Redesigning a minibinder against a Nostocales chemotaxis protein

The target is a chemotaxis protein from Nostocales: MSKELTPDDLQQQAENYRKVVKASMDRRDTLKAKIKDFKQQKVSGAKIKGLEDEIRLLDSQTQDLLSKAYDLDALGIMSIMTNLENAKEQIKATTDKVLKAIQKFNDMKELLRVLSLFVRLGAAIVNTVATGGAPADQIATLVSEVDNLTFNL

The starting minibinder is: DDEDEDEDEYDFDGYVDDLEDHTQRLEEIVNELKEMKKEGKISDEEFKKILKWIAEILKKYEKEFEFLAEEGLVSKEFLEKQKKVLEEIIEKLR

Backbone model:
């Protein structure tokens, strides 16, 4: 029974962040296709600008998510072992909830909040591993906030 | 009204710098890994396993940078610069 994040766990978490990036980019492609259709239908410029603003905000979160994947890659390579109490299973479950939110949330504001929390979770994992500290409070809080936003999934 | 403008825009220069920092960090890790092997601090088996992980990550970085450039999130100039850095790191793995 593992009590620590191993190099393999860090590599898997980097891959989890990449999965979220991929899903976010797929959602971005859907928004771009919608803009193309609206331009062909000559829908108002204000509605098109709203979708363009959503893409810009999504791109910002996607960039931050990829940055955390790269941080986790580096930590995994250095073979830094950290004693994370029971946070490991919570972190894995949170990834699944974020992926589900990307596919099921229609409200972009709610989705962007979930993605922002997931970025902050990645930073908390990195900081905890880098300092050798116990991650319980910061990681657990962010996991709980994601759970609250994804409750109905 | 103008005081609120541009607060929604993300920082392209900061993002490009961040990606460059990650690539440079990977290069520094390769250099450190070679020194650790030379000093006997890691086994041949550990060294080979870590080199394999680095190679897999380098492949992911290249594909991801190509995708970012295609989507317009980084410039083609950035892509070509970073591909040179990645190729240099790959050569060090030999």
């Amino acid at each position: 029974m593992s009590k620590e994040l191993t190099p393999d766990d860090l590599q898997q978490q980097a891959e989890n962040y990449r999965k979220v990036v991929k899903a976010s980019m797929d959602r971005r492609d859907t928004l771009k296709a919608k803009i193309k259709d609206f331009k062909q239908q000559k829908v108002s410029g204000a509605k098109i600008k709203g979708l363009e603003d959503e893409i810009r905000l999504l791109d910002s979160q996607t960039q931050d998510l990829l940055s955390k994947a790269y941080d986790l890659d580096a930590l995994g390579i250095m073979s830094i072992m950290t004693n994370l109490e029971n946070a490991k299973e919570q972190i894995k479950a949170t990834t699944d909830k974020v992926l589900k939110a990307i596919q099921k949330f229609n409200d972009m504001k709610e989705l962007l909040r979930v993605l922002s929390l997931f970025v902050r979770l990645g930073a908390a994992i990195v900081n905890t591993v880098a300092t050798g500290g116990a991650p319980a409070d910061q990681i657990a809080t962010l996991v709980s906030e994601v759970d609250n936003l994804t409750f109905n999934l | 009204d103008d005081e609120d403008e541009d607060e929604d825009e993300y920082d392209f220069d900061g993002y490009v710098d961040d990606l460059e920092d990650h690539t440079q960090r990977l290069e520094e890790i390769v250099n450190e890994l070679k020194e650790m092997k030379k000093e006997g601090k890691i086994s041949d088996e550990e060294f080979k396993k870590i080199l394999k992980w680095i190679a897999e990550i380098l492949k992911k970085y290249e594909k991801e940078f190509e995708f970012l450039a295609e989507e317009g999130l980084v410039s083609k100039e950035f892509l070509e610069k970073q591909k040179k850095v990645l190729e240099e790191i790959i050569e060090k793995l030999r």

Every structure and outcome here is a computed prediction, and no binding has been measured.

The first mutant changes Arg25 to Tyr in helix 1 of the binder. The arginine forms a salt bridge with target Asp71 and rests against target Ala74. Predicted affinity falls, and the starting design remains the running best. Tyrosine keeps the Ala74 contact but has no positive charge to pair with the aspartate, which probably accounts for the loss.

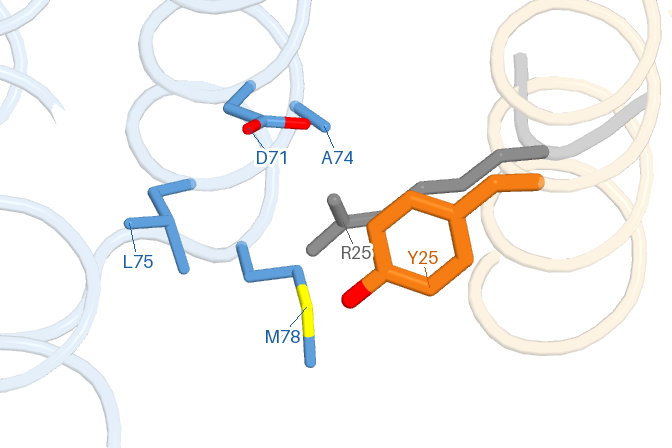
Arg25 to Tyr, with the old side chain in gray, the new one in orange, and target Asp71, Ala74, Leu75 and Met78 in blue. The close-ups each come from a single predicted structure, whose polar contacts are dashed; a bond that most other predictions lack is treated as absent in the text.

Next comes Tyr15 to Phe, also in helix 1, where the tyrosine lies against target Gln63. This mutant outperforms the starting design in silico and becomes the running best. Phenylalanine touches the same glutamine, so the contacts do not explain the gain. One possibility is that the hydroxyl was costly to bury without a hydrogen-bond partner.

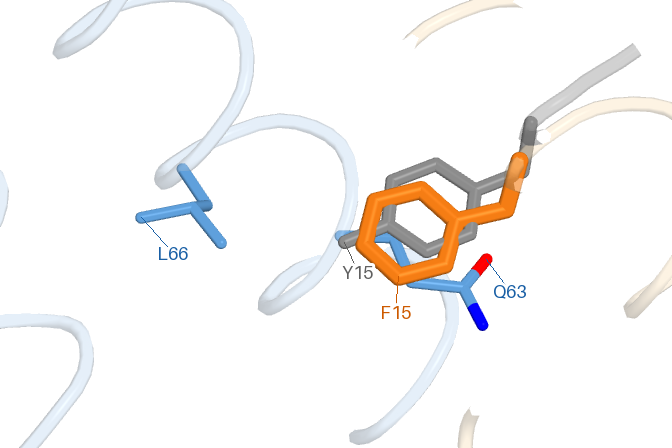
Tyr15 to Phe, beside target Gln63 and Leu66.

A double mutant combines Leu33 to Ile in helix 1 with Glu64 to Asp in helix 2. Leu33 has no lasting contact with the target, while Glu64 nestles against target Arg18 and Tyr70, forming a salt bridge with the first and a hydrogen bond with the second. The pair underperforms the running best in silico and is dropped. Ile33 stays off the interface, Asp64 keeps the glutamate's interactions, and binder Lys60 settles against target Glu15 and Arg18. This mutant alone cannot show which substitution is responsible.

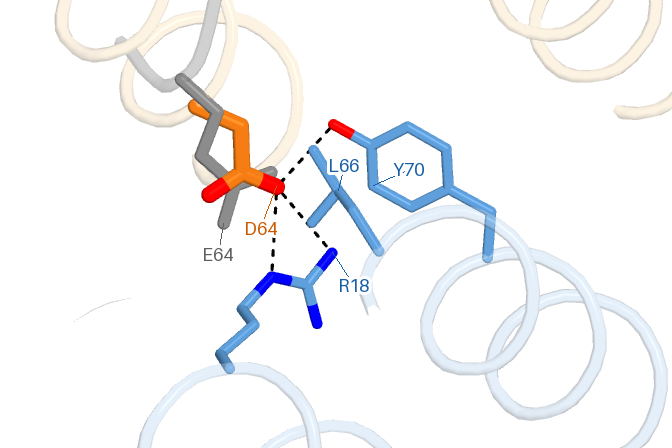
Glu64 to Asp, with target Arg18, Leu66 and Tyr70.

Tyr61 to Phe removes the hydroxyl from a helix 2 ring that leans on target Tyr70. Predicted affinity falls sharply, so the tyrosine stays. Phe61 still meets Tyr70, leaving the drop unexplained by the contacts. The same chemical change that helped at binder position 15 is costly in this setting.

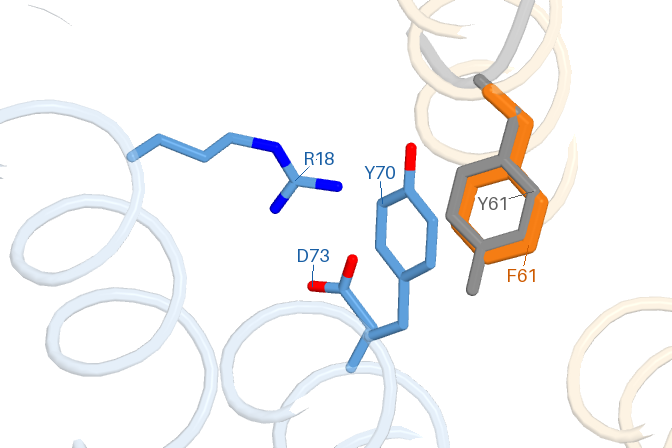
Tyr61 to Phe, near target Arg18, Tyr70 and Asp73.

Lys60 to Tyr and Glu64 to Tyr are tried together in helix 2. Lys60 pairs with target Glu15 while sitting near the like charge of target Arg18, and Glu64 engages target Arg18 and Tyr70. The mutant underperforms by a wide margin in silico and is discarded. It has no reliably predicted placement on the target, so its contacts cannot be read. Replacing both charged partners with bulky neutral rings may disrupt this patch, though the two effects cannot be separated.

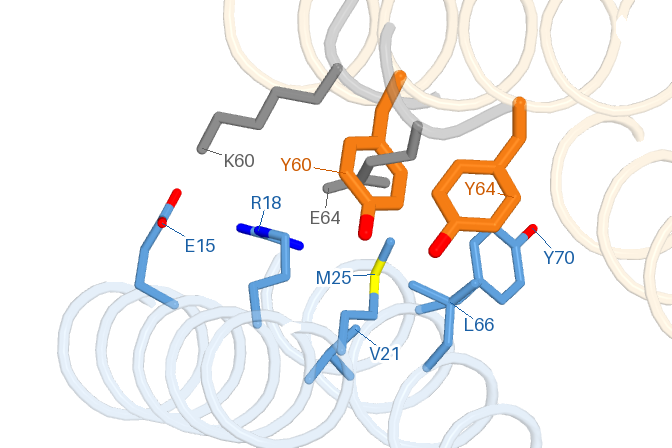
Lys60 to Tyr and Glu64 to Tyr, among target Glu15, Arg18, Val21, Met25, Leu66 and Tyr70.

Another mutant joins Asp4 to His, in a binder loop that grazes target Lys49, with Glu64 to Gln, at the residue bonded to target Arg18 and Tyr70. Predicted affinity falls steeply, and neither is kept. Again the binding arrangement is too uncertain to interpret. Glutamine is about the size of glutamate but neutral, so losing the salt bridge is a plausible cause, although the histidine may contribute.

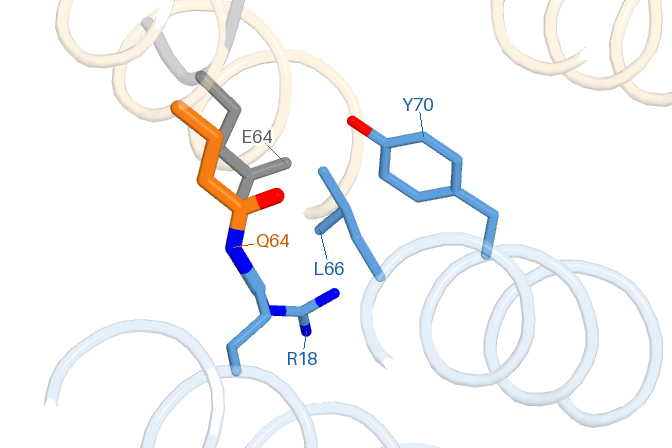
Glu64 to Gln, with target Arg18, Leu66 and Tyr70.

Leu19 to Val shortens a helix 1 side chain that presses on target Tyr70. The result underperforms in silico, and leucine is retained. Valine still reaches Tyr70, but binder Glu64 fits less closely against that ring, as does binder His22 against target Ser67. Binder Phe15 gains a contact with target Leu66, and binder Leu73 a backbone hydrogen bond with target Gln63. The smaller, beta-branched residue may let the helices shift into a poorer fit.

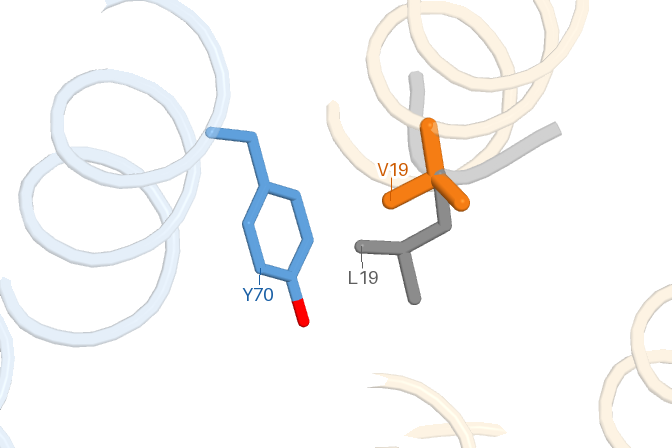
Leu19 to Val, next to target Tyr70.

Glu64 to Asp now appears alone, shortening the acid that meets target Arg18 and Tyr70. Predicted affinity falls, leaving the running best unchanged. Aspartate preserves the salt bridge and hydrogen bond, while binder Lys60 moves against target Glu15 and binder Leu73 loses touch with target Asp59. Charge alone seems insufficient here, perhaps because the binder must shift to make up for the shorter reach. This substitution could also account for the earlier decline alongside Leu33 to Ile.

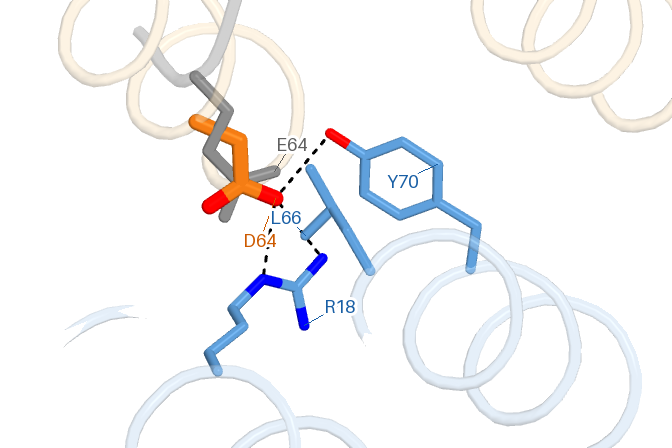
Glu64 to Asp as a single substitution, with target Arg18, Leu66 and Tyr70.

Ile50 to Lys alters a helix 2 residue that only brushes target Ile77. Predicted affinity rises sharply, and the mutant becomes the running best, carrying Phe15 and Lys50. The lysine forms hydrogen bonds with the backbone of target Ile77 and with target Ser79. Binder Trp53 also gains contact with Ile77, and binder Tyr10 with target Arg56. A long side chain ending in an amine probably suits this spot because it can bond to polar groups that isoleucine cannot use.

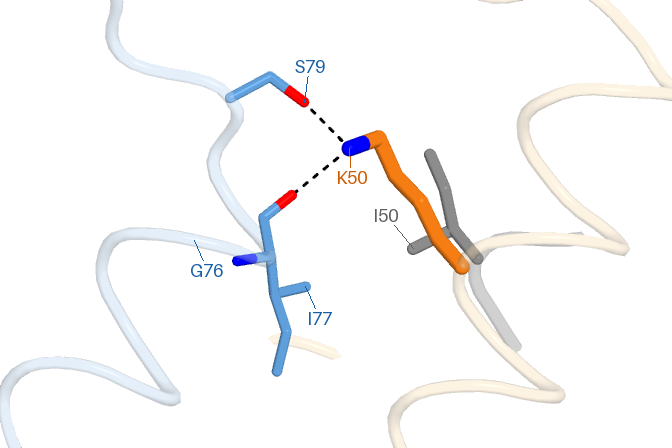
Ile50 to Lys, beside target Gly76, Ile77 and Ser79.

Phe12 to Tyr adds a hydroxyl to a helix 1 ring in glancing contact with target Gln63. Predicted affinity is essentially unchanged, and the substitution is not adopted. Tyr12 makes no persistent contact with the target, suggesting that the position is peripheral.

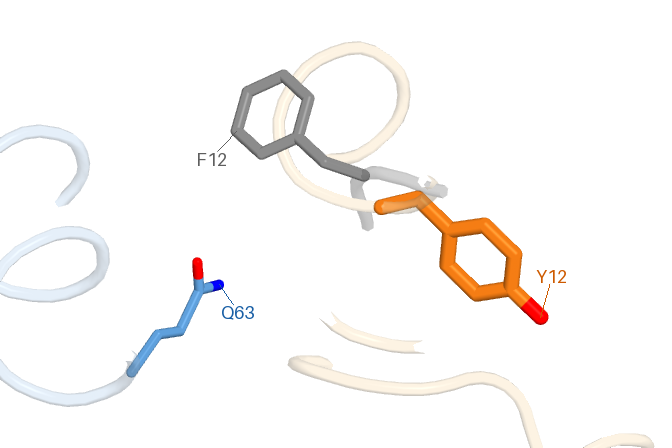
Phe12 to Tyr, near target Gln63.

The next mutant pairs Trp53 to Arg with Tyr61 to Phe, both in helix 2. Trp53 spreads over target Pro7, Gln11, Gly76 and Ile77, and Tyr61 rests on target Tyr70. In silico it roughly matches the running best, which stays in place. Arg53 forms a salt bridge with target Asp8, bonds to the Gly76 backbone and touches Ile77. Phe61 stays against Tyr70, while binder Tyr10 leaves target Arg56. Since Phe61 alone was so costly earlier, the arginine may be compensating, or Lys50 may have made the design more tolerant.

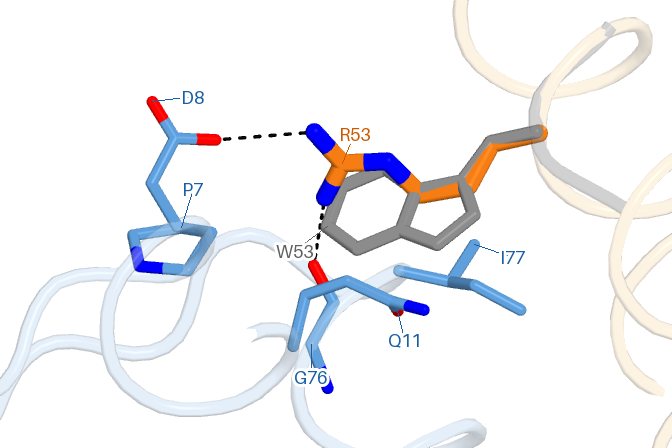
Trp53 to Arg, with target Pro7, Asp8, Gln11, Gly76 and Ile77.

Lys60 to Arg exchanges one basic residue for another in helix 2, where the lysine pairs with target Glu15 close to target Arg18. Predicted affinity holds level, and lysine stays. Arginine keeps the salt bridge and now lies against Arg18, but the like charges remain neighbours, so the electrostatic balance is probably similar.

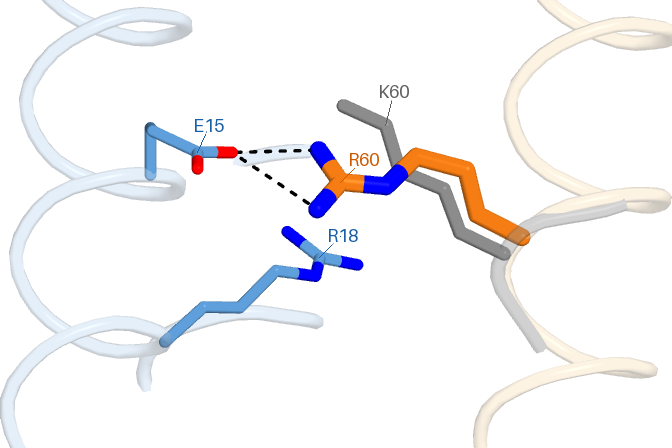
Lys60 to Arg, with target Glu15 and Arg18.

Met36 to Leu changes a helix 1 residue with no regular partner on the target. The mutant performs about as well as the running best in silico and is not carried forward. Leucine likewise stays clear of the target, and binder Tyr10 loses its contact with target Arg56 at no evident cost.

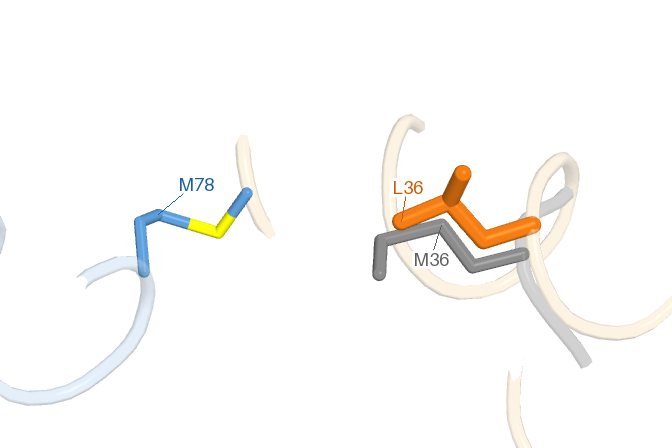
Met36 to Leu, shown with target Met78.

His22 to Val replaces a helix 1 residue that sits against target Ser67 and Tyr70 and forms hydrogen bonds with the Ser67 backbone and target Asp71. A large fall in predicted affinity follows, so histidine is kept. Valine retains only the Tyr70 contact, and binder Asp18 also loses its hydrogen bond to Ser67. Binder Tyr61 gains a hydrogen bond to target Asp73 and binder Leu68 meets target Leu66, but these apparently cannot replace the polar network around the histidine.

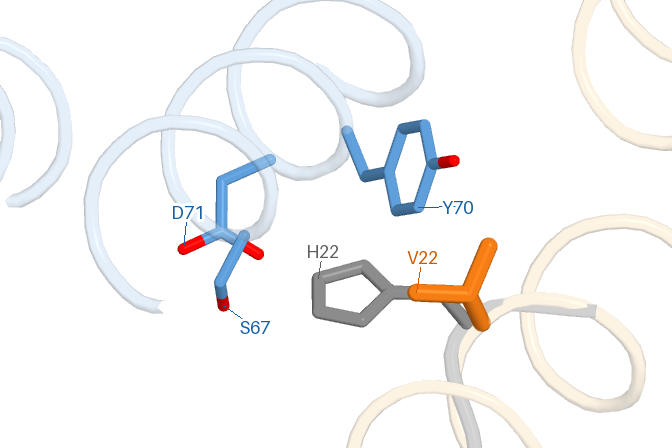
His22 to Val, facing target Ser67, Tyr70 and Asp71.

Trp53 to Arg returns, this time with Glu71 to Gln in helix 2. Trp53 covers target Pro7, Gln11, Gly76 and Ile77. Glu71 touches target Met25 and makes a salt bridge and a backbone hydrogen bond with target Arg28, close to the like charge of target Asp29. The mutant outperforms the running best in silico and takes its place. Arg53 here contacts only Gln11. Gln71 keeps the Met25 contact and the backbone bond, and trades the salt bridge for a hydrogen bond to Arg28. Relief of repulsion from Asp29 is a reasonable explanation, but neither substitution has been tried alone, so the gain belongs to the pair.

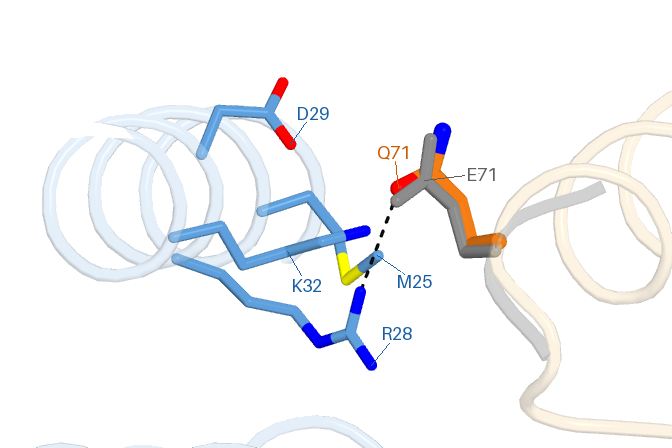
Glu71 to Gln, among target Met25, Arg28, Asp29 and Lys32.

Lys50 to Leu puts a hydrophobic side chain in helix 2 where the lysine lies along target Ile77 and bonds to its backbone. Predicted affinity falls, and lysine remains. Leucine only skims Ile77, although binder Arg53 gains a salt bridge with target Asp8. With both isoleucine and leucine trailing lysine, the hydrogen bond looks like the useful feature here.

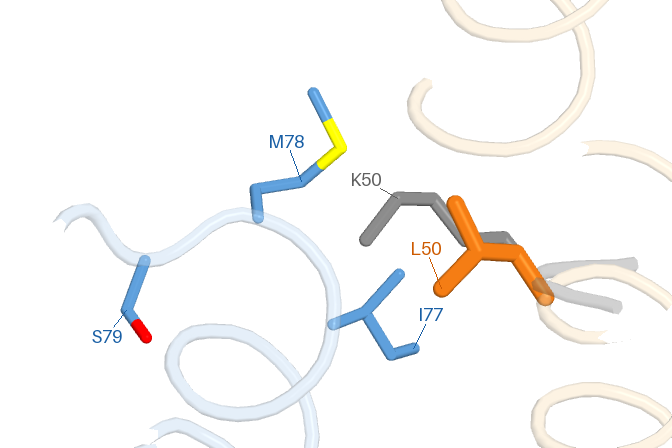
Lys50 to Leu, beside target Ile77, Met78 and Ser79.

The best design overall carries Tyr15 to Phe, Ile50 to Lys, Trp53 to Arg and Glu71 to Gln. It far outperforms the starting design in silico, and its interface is predicted with confidence.

Its sequence is: DDEDEDEDEYDFDGFVDDLEDHTQRLEEIVNELKEMKKEGKISDEEFKKKLKRIAEILKKYEKEFEFLAEQGLVSKEFLEKQKKVLEEIIEKLR

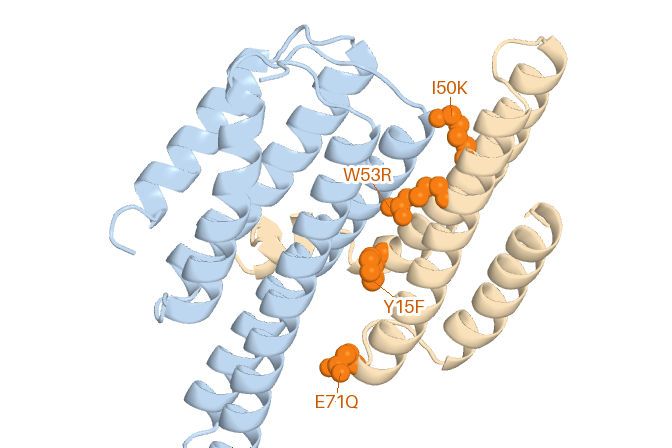
The final complex, with the target in pale blue, the binder in pale orange, and side chains that differ from the start as orange spheres.

The predictions favor a binder that surrounds target Tyr70 with Leu19, His22, Tyr61, Glu64 and Phe65. Binder position 22 does better with a hydrogen-bonding histidine than with valine, position 19 with leucine's reach, and position 64 with glutamate, whose length and probably charge suit target Arg18. Tyrosine is the safer choice at 61. Around this centre, the favored design sets basic residues at 25 and 60 opposite target Asp71 and Glu15, and isoleucines at 29, 54 and 57 over the hydrophobic patch of target Ala74, Ile77 and Met78.

Toward the edges, the predictions favor phenylalanine at binder position 15, a lysine at 50 that can bond to the backbone of target Ile77, and arginine at 53 together with a neutral glutamine at 71. They argue against shortening Leu19 or Glu64, removing the charge at 25, or using aliphatic side chains at 22 and 50, and both double mutants that neutralize position 64 fare very poorly. Conservative substitutions at binder positions 12, 36 and 60 make little predicted difference.